Biochemist: How does a small helical binder grip a surface that mixes exposed carboxylates with prolines, arginines and strand backbone? That is the problem at this site on a NUDIX domain-containing protein from Nocardioides iriomotensis.

The target sequence is MRPCSPTADERPRRVRRVTRPPAPLRLRPAVRVVLVDPDERVLSMRWMLADGDSVWGMPGGGIEPGETHVDAVRRELREEVGLDLEPAEIGPCVAHRTHVFDIGEPWDGQEEWFYLARVPAFEPRGELDDDALAAEGIVEVRWQTPAELHAIPTDGPLRLRAGAAAFTERLVRDGHPASPVELDF

The 70-residue starting binder is MEKMVKSVLKGLRAMGMDLEEMKEALEDKVERLKDVRDYPEMVPNESNRKGLPDLIELKEESLKEVKRQM

Backbone model:
């Protein structure tokens, strides 16, 4: 339990005392990248989940030991979609997210850093063949407009997380924000 | 719930854990998840911890099942 006294009231609120400080979360560090083409489409990926549902999201993945975030973005894009970006083409972080969910041991959740790059249109074909993509659960890669993203349901068996379409649309419209956005989805 | 518990145990076995290792991992996981429940500032945006009660329940039921098999 932790004492909480954010006001002038000195009396303790209901708190649970702890005999040790809580351990930090074990968060899998990951990058995501919003790729925008000249027609204001974004490159999306669809992941098949264990229960048979699928979720749309952005290219990216875990940061490997010894990599910077830029290193991880470059590696993931080559592997998943065949795009070779120079470090200078990957701008500053645009968003950050911490999410607690069942991602598997040893992790308690994931910490994601989002990046934005404007790129020419291209046909996604990465170093991972269809079997390797499927082994990561990736079953579709598609250019989609913000309007198409908004049309994807936010619940049910084939979905995009609520808030993602609006966030993506703002990046496409406005470019890099003044500082990274802490995502609430 | 039985299906989800079986999936949790299958995943731990696939990592090469025996029952004692699985018990210790799940005990640690439950403790850490309850810390987030009790100290929500660890994940300050509520939607990013929205499934926490169900996740705690899943890991607690998984722990019970491991103990039953021991």
């Amino acid at each position: 339990m932790r004492p909480c006294s954010p006001t002038a009231d000195e009396r303790p609120r209901r708190v649970r005392r702890v005999t040790r400080p809580p351990a930090p979360l074990r968060l899998r560090p990951a990058v995501r990248v919003v790729l925008v083409d000249p027609d204001e489409r974004v490159l999306s990926m669809r992941w098949m989940l264990a229960d048979g549902d699928s979720v749309w999201g952005m290219p990216g993945g875990g940061i490997e030991p010894g990599e910077t975030h830029v290193d991880a973005v470059r590696r993931e894009l080559r592997e998943e979609v065949g795009l070779d970006l120079e470090p200078a083409e990957i701008g500053p972080c645009v968003a950050h997210r911490t999410h607690v969910f069942d991602i598997g041991e040893p992790w308690d959740g994931q910490e994601e850093w989002f990046y934005l790059a404007r790129v020419p249109a291209f046909e996604p074909r990465g170093e991972l063949d269809d079997d390797a993509l499927a082994a990561e659960g990736i079953v579709e890669v598609r250019w989609q407009t913000p309007a198409e993203l908004h049309a994807i349901p936010t619940d049910g068996p084939l979905r995009l997380r609520a808030g993602a379409a609006a966030f993506t649309e703002r990046l496409v419209r406005d470019g890099h924000p003044a500082s990274p956005v802490e995502l609430d989805f | 719930m039985e299906k989800m518990v079986k999936s949790v145990l299958k995943g731990l076995r696939a990592m090469g854990m025996d029952l004692e290792e699985m018990k210790e991992a799940l005990e640690d996981k439950v403790e850490r998840l309850k810390d987030v429940r009790d100290y929500p500032e660890m994940v300050p945006n509520e939607s990013n911890r929205k499934g926490l009660p169900d996740l705690i329940e899943l890991k607690e039921e998984s722990l019970k099942e491991v103990k039953r098999q021991m």

Structural biologist: Every structure and effect here is computed, and none is confirmed by experiment. Each mutant is compared with the working design, the best so far.

Biochemist: What is the predicted effect of K3A on binding?

Structural biologist: None. Neither lysine nor alanine at this spot in the binder's first helix makes lasting contact with the target.

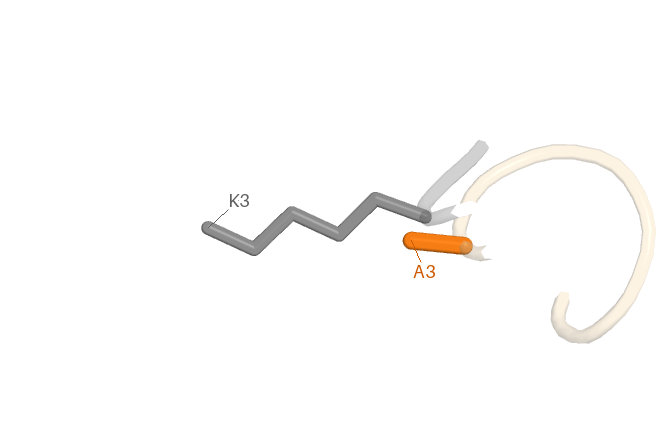
K3A, with no target residue near enough to draw; close-ups show old side chains in gray, new ones in orange and target residues in blue. In every panel, a dashed line is a polar contact in that particular model; a bond that most other predictions lack is treated as absent in the text.

Biochemist: Is predicted binding enhanced by L58I?

Structural biologist: No, it is essentially unaltered. Leu58, in the binder's third helix, only grazes target Asp102, so little is lost when isoleucine falls out of contact.

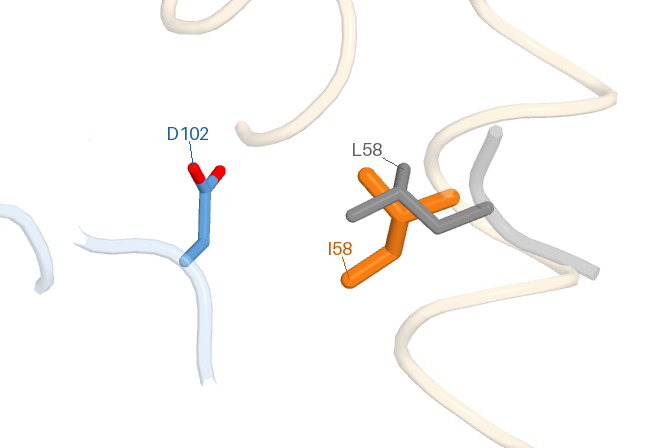
L58I beside target Asp102.

Biochemist: What does N45K do?

Structural biologist: It strengthens predicted binding and enters the working design. Binder Asn45, in the loop before the third helix, hydrogen-bonds to the backbone of target Leu183 and rests against Asp184. Lysine gives up that bond but lies against both Glu182 and Asp184. A long, positive side chain plausibly suits this acidic tail.

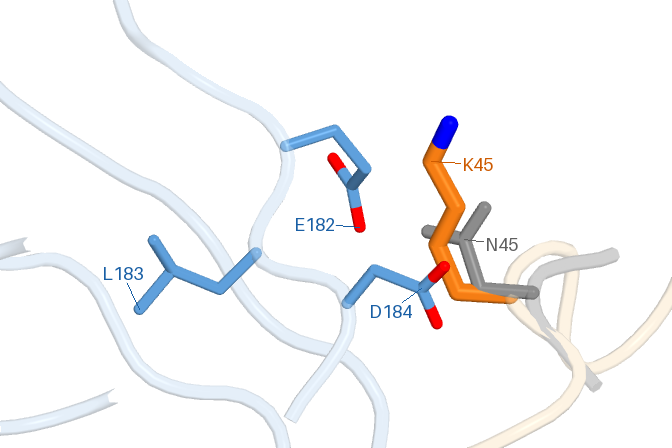
N45K with target Glu182, Leu183 and Asp184.

Biochemist: Would V8I bind better or worse?

Structural biologist: Neither; the prediction is about the same. Both side chains, in the binder's first helix, merely brush target Asp102.

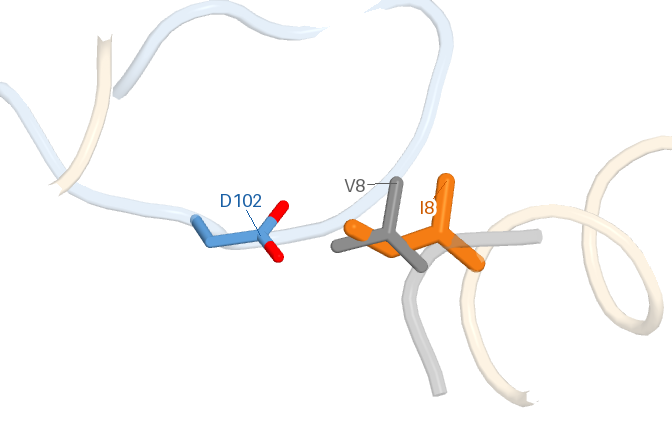
V8I near target Asp102.

Biochemist: How would you sum up R32K?

Structural biologist: A large predicted decline. Arg32, in the binder's second helix, forms a salt bridge with target Asp108 and lies against Arg26 despite their like charges. Lysine keeps the bridge and trades Arg26 for Ala23, while binder Val43 and Ser47 lose contacts with target Thr98 and Asp184. These changes don't readily explain so large a drop.

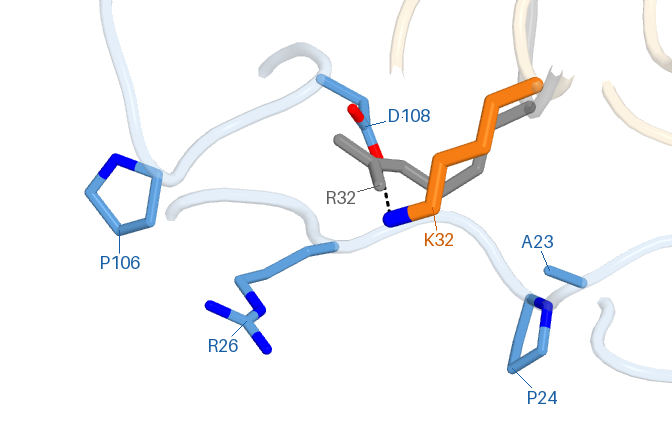
R32K with target Ala23, Arg26 and Asp108.

Biochemist: Does V36M enhance binding?

Structural biologist: No, predicted binding is diminished. Val36, in the binder's second helix, sits against target Leu25. Methionine also reaches Asp108, but binder Arg32, Met42 and Val43 lose packing. Despite new hydrogen bonds elsewhere, the longer chain may disturb its neighbours.

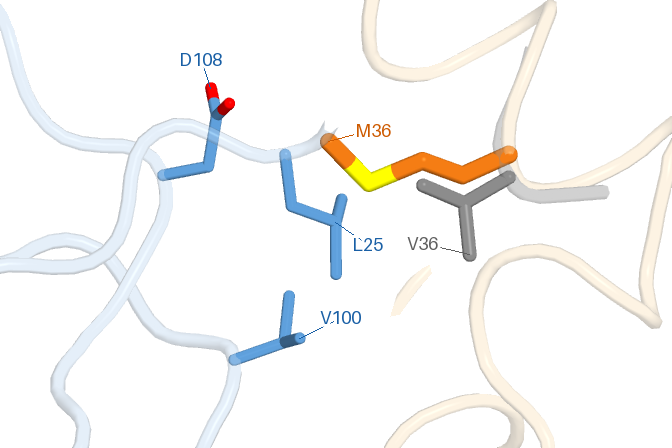
V36M with target Leu25, Val100 and Asp108.

Biochemist: What happens with R32E?

Structural biologist: Nothing notable; predicted binding holds steady. The binder shifts, and glutamate pairs with target Arg26 in place of arginine's partner, Asp108. Either charge can apparently find a partner here.

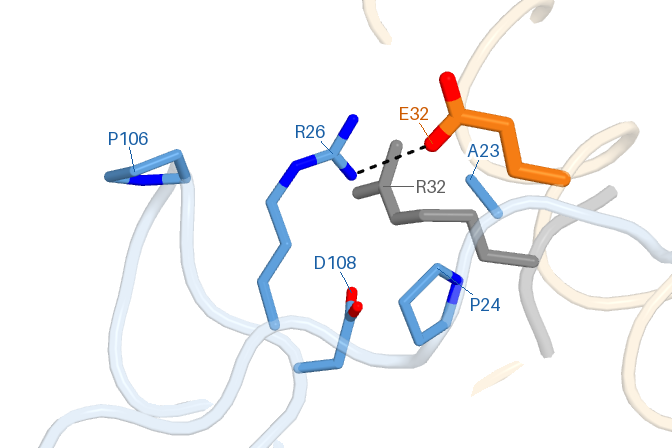
R32E with target Arg26 and Asp108.

Biochemist: Would R32Y/P40K/E46D/L58Q bind better or worse?

Structural biologist: Worse, by the prediction. In a shifted pose, binder Tyr32 leaves the Asp108 salt bridge behind and hydrogen-bonds to the backbone of target Ala23, Pro24 and Leu25. Binder Gln58 hydrogen-bonds to target Asp102, loop position 40 stays out of contact, and Asp46 loses a faint touch on target Asp184. Binder Lys29 and Glu31 lose bridges to target Glu105 and Arg20. Four simultaneous mutations leave the cause unclear.

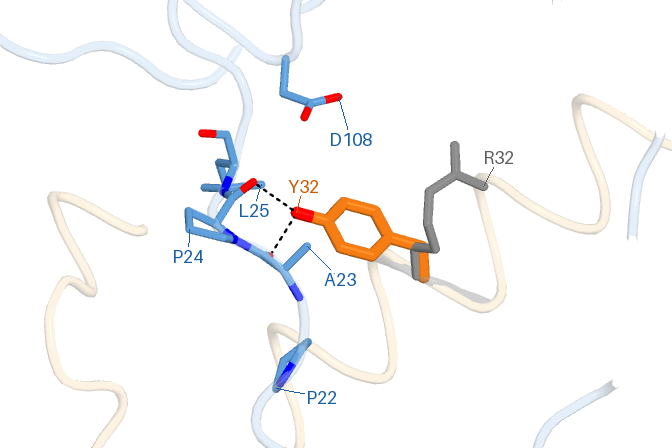
R32Y with target Pro22 through Leu25 and Asp108, the old binder laid onto the new pose.

Biochemist: What is the consequence of L33F?

Structural biologist: None is predicted. Leu33, in the binder's second helix, skims target Val100, whereas phenylalanine rests on Asp108. Binder Asp28 gains a bridge to target Arg26 and binder Val43 loses Val100, so the changes may cancel.

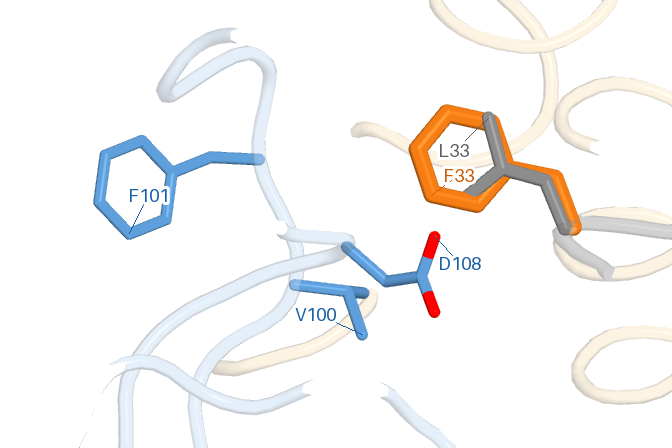
L33F with target Val100, Phe101 and Asp108.

Biochemist: Is binding enhanced by R32W?

Structural biologist: No, the prediction hardly moves. Tryptophan replaces the salt bridge with packing against target Ala23, Leu25 and Asp108, plus one hydrogen bond to the Ala23 backbone. The binder shifts and its Glu31 loses target Arg20, perhaps offsetting those gains.

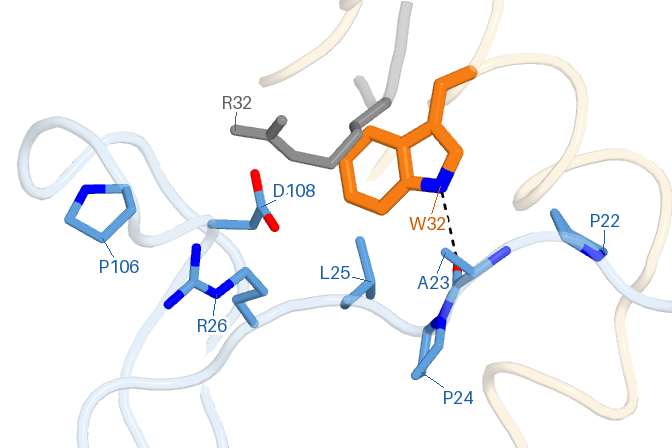
R32W with target Ala23, Leu25 and Asp108.

Biochemist: What does M15T/K29M/Y39H/L52H do?

Structural biologist: It greatly weakens predicted binding, and the binder cannot be placed reliably. In the working design, binder Met15 touches target Glu105, Tyr39 touches Pro22, and Leu52 grazes Val100. Binder Lys29, in the second helix, bridges target Glu105 and Asp108 and bonds to the Trp107 backbone. Methionine cannot make those bridges, which makes K29M a suspect, but it isn't isolated.

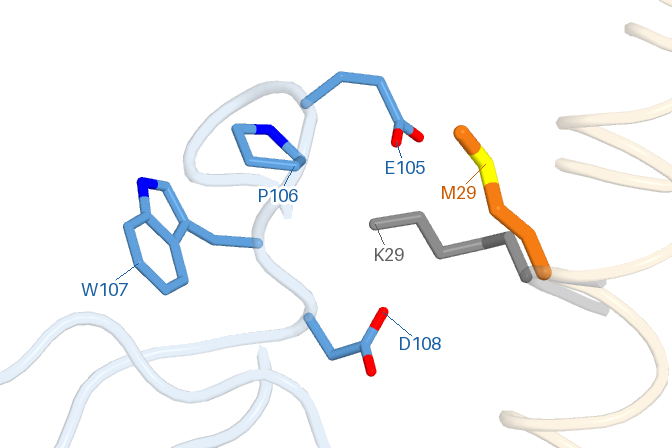
K29M with target Glu105 through Asp108, the mutant laid onto the earlier pose.

Biochemist: Would R32Y alone bind better or worse?

Structural biologist: Better, by the prediction, and it joins the working design. Giving up the Asp108 bridge, tyrosine lies against target Pro22, Ala23 and Leu25 and hydrogen-bonds to the backbone of Ala23, Pro24 and Leu25. The binder shifts, its Lys3 and Met4 reaching target Asp51 while its Glu31 loses Arg20. A ring with a hydroxyl seems to suit this loop's nonpolar side chains and exposed backbone, which tryptophan bonds to less extensively.

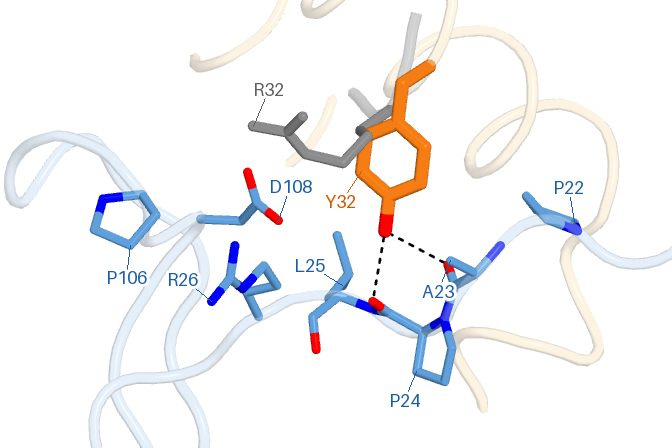
R32Y with target Pro22 through Arg26 and Asp108.

Biochemist: And L58Q?

Structural biologist: A predicted decline. Binder Leu58 now packs against target Asp102. Glutamine does too, but binder Ser47 loses its hold on target Asp184, a distant change with no obvious cause. L58Q may also have hurt the earlier combination containing it.

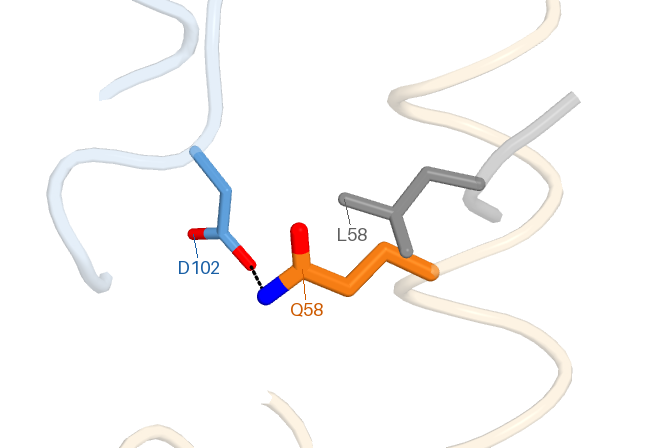
L58Q beside target Asp102.

Biochemist: Does Y39G/K45E/N48S/K59S enhance binding?

Structural biologist: No, predicted binding is greatly diminished, and the pose moves. Binder Gly39 keeps almost none of tyrosine's packing on target Val18, Pro21 and Pro22. Binder Glu45 loses lysine's bonds to target Thr98, Glu182 and Leu183, plausibly repelled by the acidic tail. In the binder's third helix, Ser48 loses asparagine's hydrogen bond to target Thr98, and Ser59 loses lysine's bridges to Asp102 and Glu105. The blame can't be apportioned.

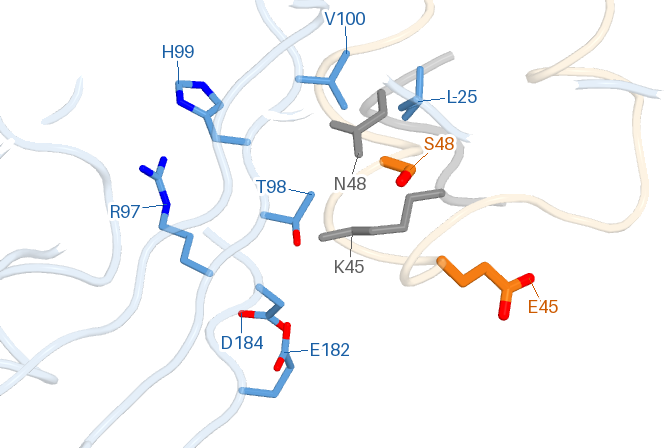
K45E and N48S with target Thr98, Val100, Glu182 and Asp184.

Biochemist: What does K3A/Y39H/S47N/P53K do?

Structural biologist: It strengthens predicted binding, and all four mutations are kept. Binder Ala3 still touches target Asp51, and His39 retains Pro21 and Pro22 but not Val18. In the binder's third helix, Asn47 swaps serine's bonds to target Asp184 for one to the Phe185 backbone, while position 53 stays out of contact. Binder Asn48 gains bonds to the backbone of target Thr98 and Val100. That may help, but no single mutation earns the credit.

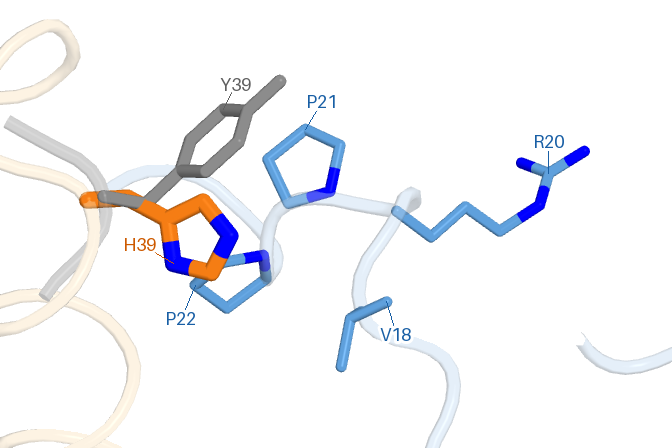
Y39H with target Val18, Arg20, Pro21 and Pro22.

Biochemist: Would the reversion Y32R bind better or worse?

Structural biologist: Neither; it is predicted to be about equal, so tyrosine stays. Arginine drops the loop's backbone bonds but recovers target Asp108, and binder Lys29 regains the backbone of target Trp107. Tyrosine's advantage apparently depends on the surrounding sequence.

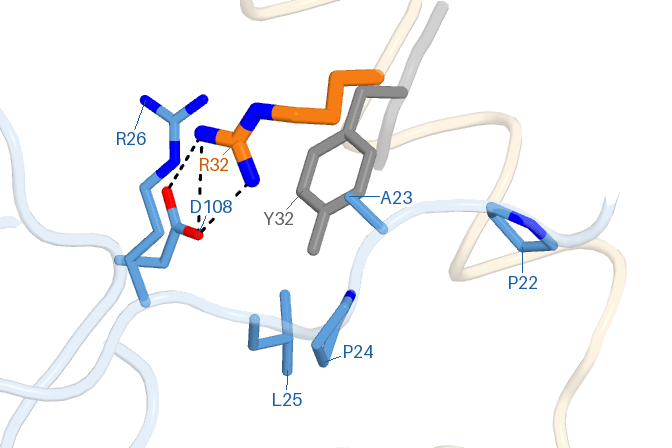
Y32R with target Pro22 through Arg26 and Asp108.

Biochemist: How would you sum up L55Y?

Structural biologist: No predicted change. Leu55, in the binder's third helix, packs against target Asp102 and Asp108. Tyrosine adds Phe101 and hydrogen bonds to Asp108 and the Trp107 backbone, but binder Lys29 loses its bridge to target Glu105, possibly cancelling the gain.

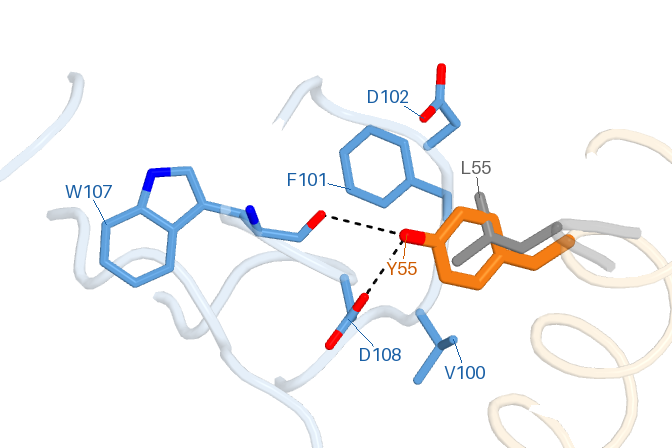
L55Y with target Phe101, Asp102, Trp107 and Asp108.

Biochemist: Is binding enhanced by E31Q?

Structural biologist: No, it is essentially unaltered in the prediction. Glu31, in the binder's second helix, no longer has a steady partner, and glutamine finds none. Binder Asn47 loses its bond to target Phe185 without evident cost.

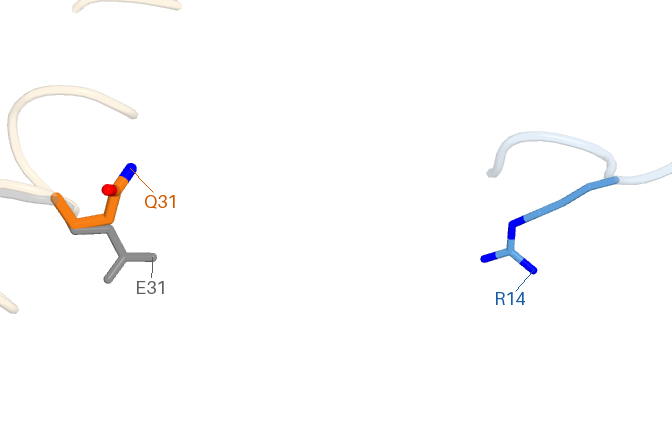
E31Q near target Arg14.

Biochemist: Which design comes out best?

Structural biologist: The one carrying K3A/R32Y/Y39H/N45K/S47N/P53K, with a confidently modelled interface and far better predicted binding than the start.

Its sequence is MEAMVKSVLKGLRAMGMDLEEMKEALEDKVEYLKDVRDHPEMVPKENNRKGLKDLIELKEESLKEVKRQM

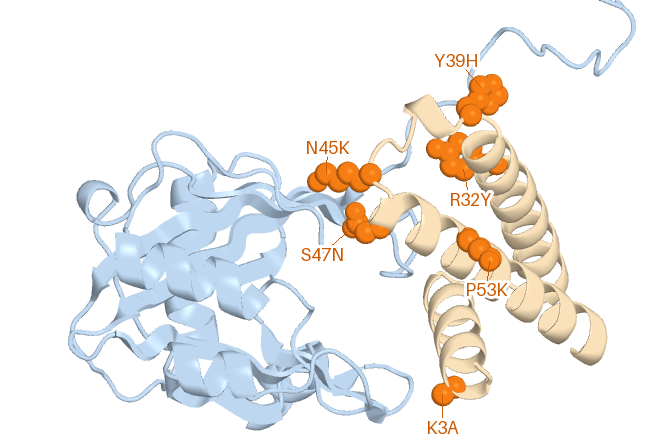
The final complex, with the target pale blue, the binder pale orange and side chains that differ from the start as orange spheres.

Biochemist: So what does this target want from a binder?

Structural biologist: The predictions favor positive charge facing its acidic patches. Binder Lys45 pairs with target Glu182, Lys29 with Glu105 and Asp108, and Lys59 with Asp102 and Glu105, though only Lys45 has support from a single mutation. Along the target's proline-rich loop, they favor tyrosine at binder position 32, with arginine comparable in the final background, a compact valine at 36, and a ring such as histidine or tyrosine at 39. Binder Asn48 supplies an amide for the target strand at Thr98 and Val100, and nonpolar Leu55 and Leu58 rest against target Asp102.

The predictions disfavor lysine at binder position 32, methionine at 36, glutamine at 58, and combinations that strip out the interface lysines. Extra bulk at 33 or 55 brings new contacts but no predicted gain.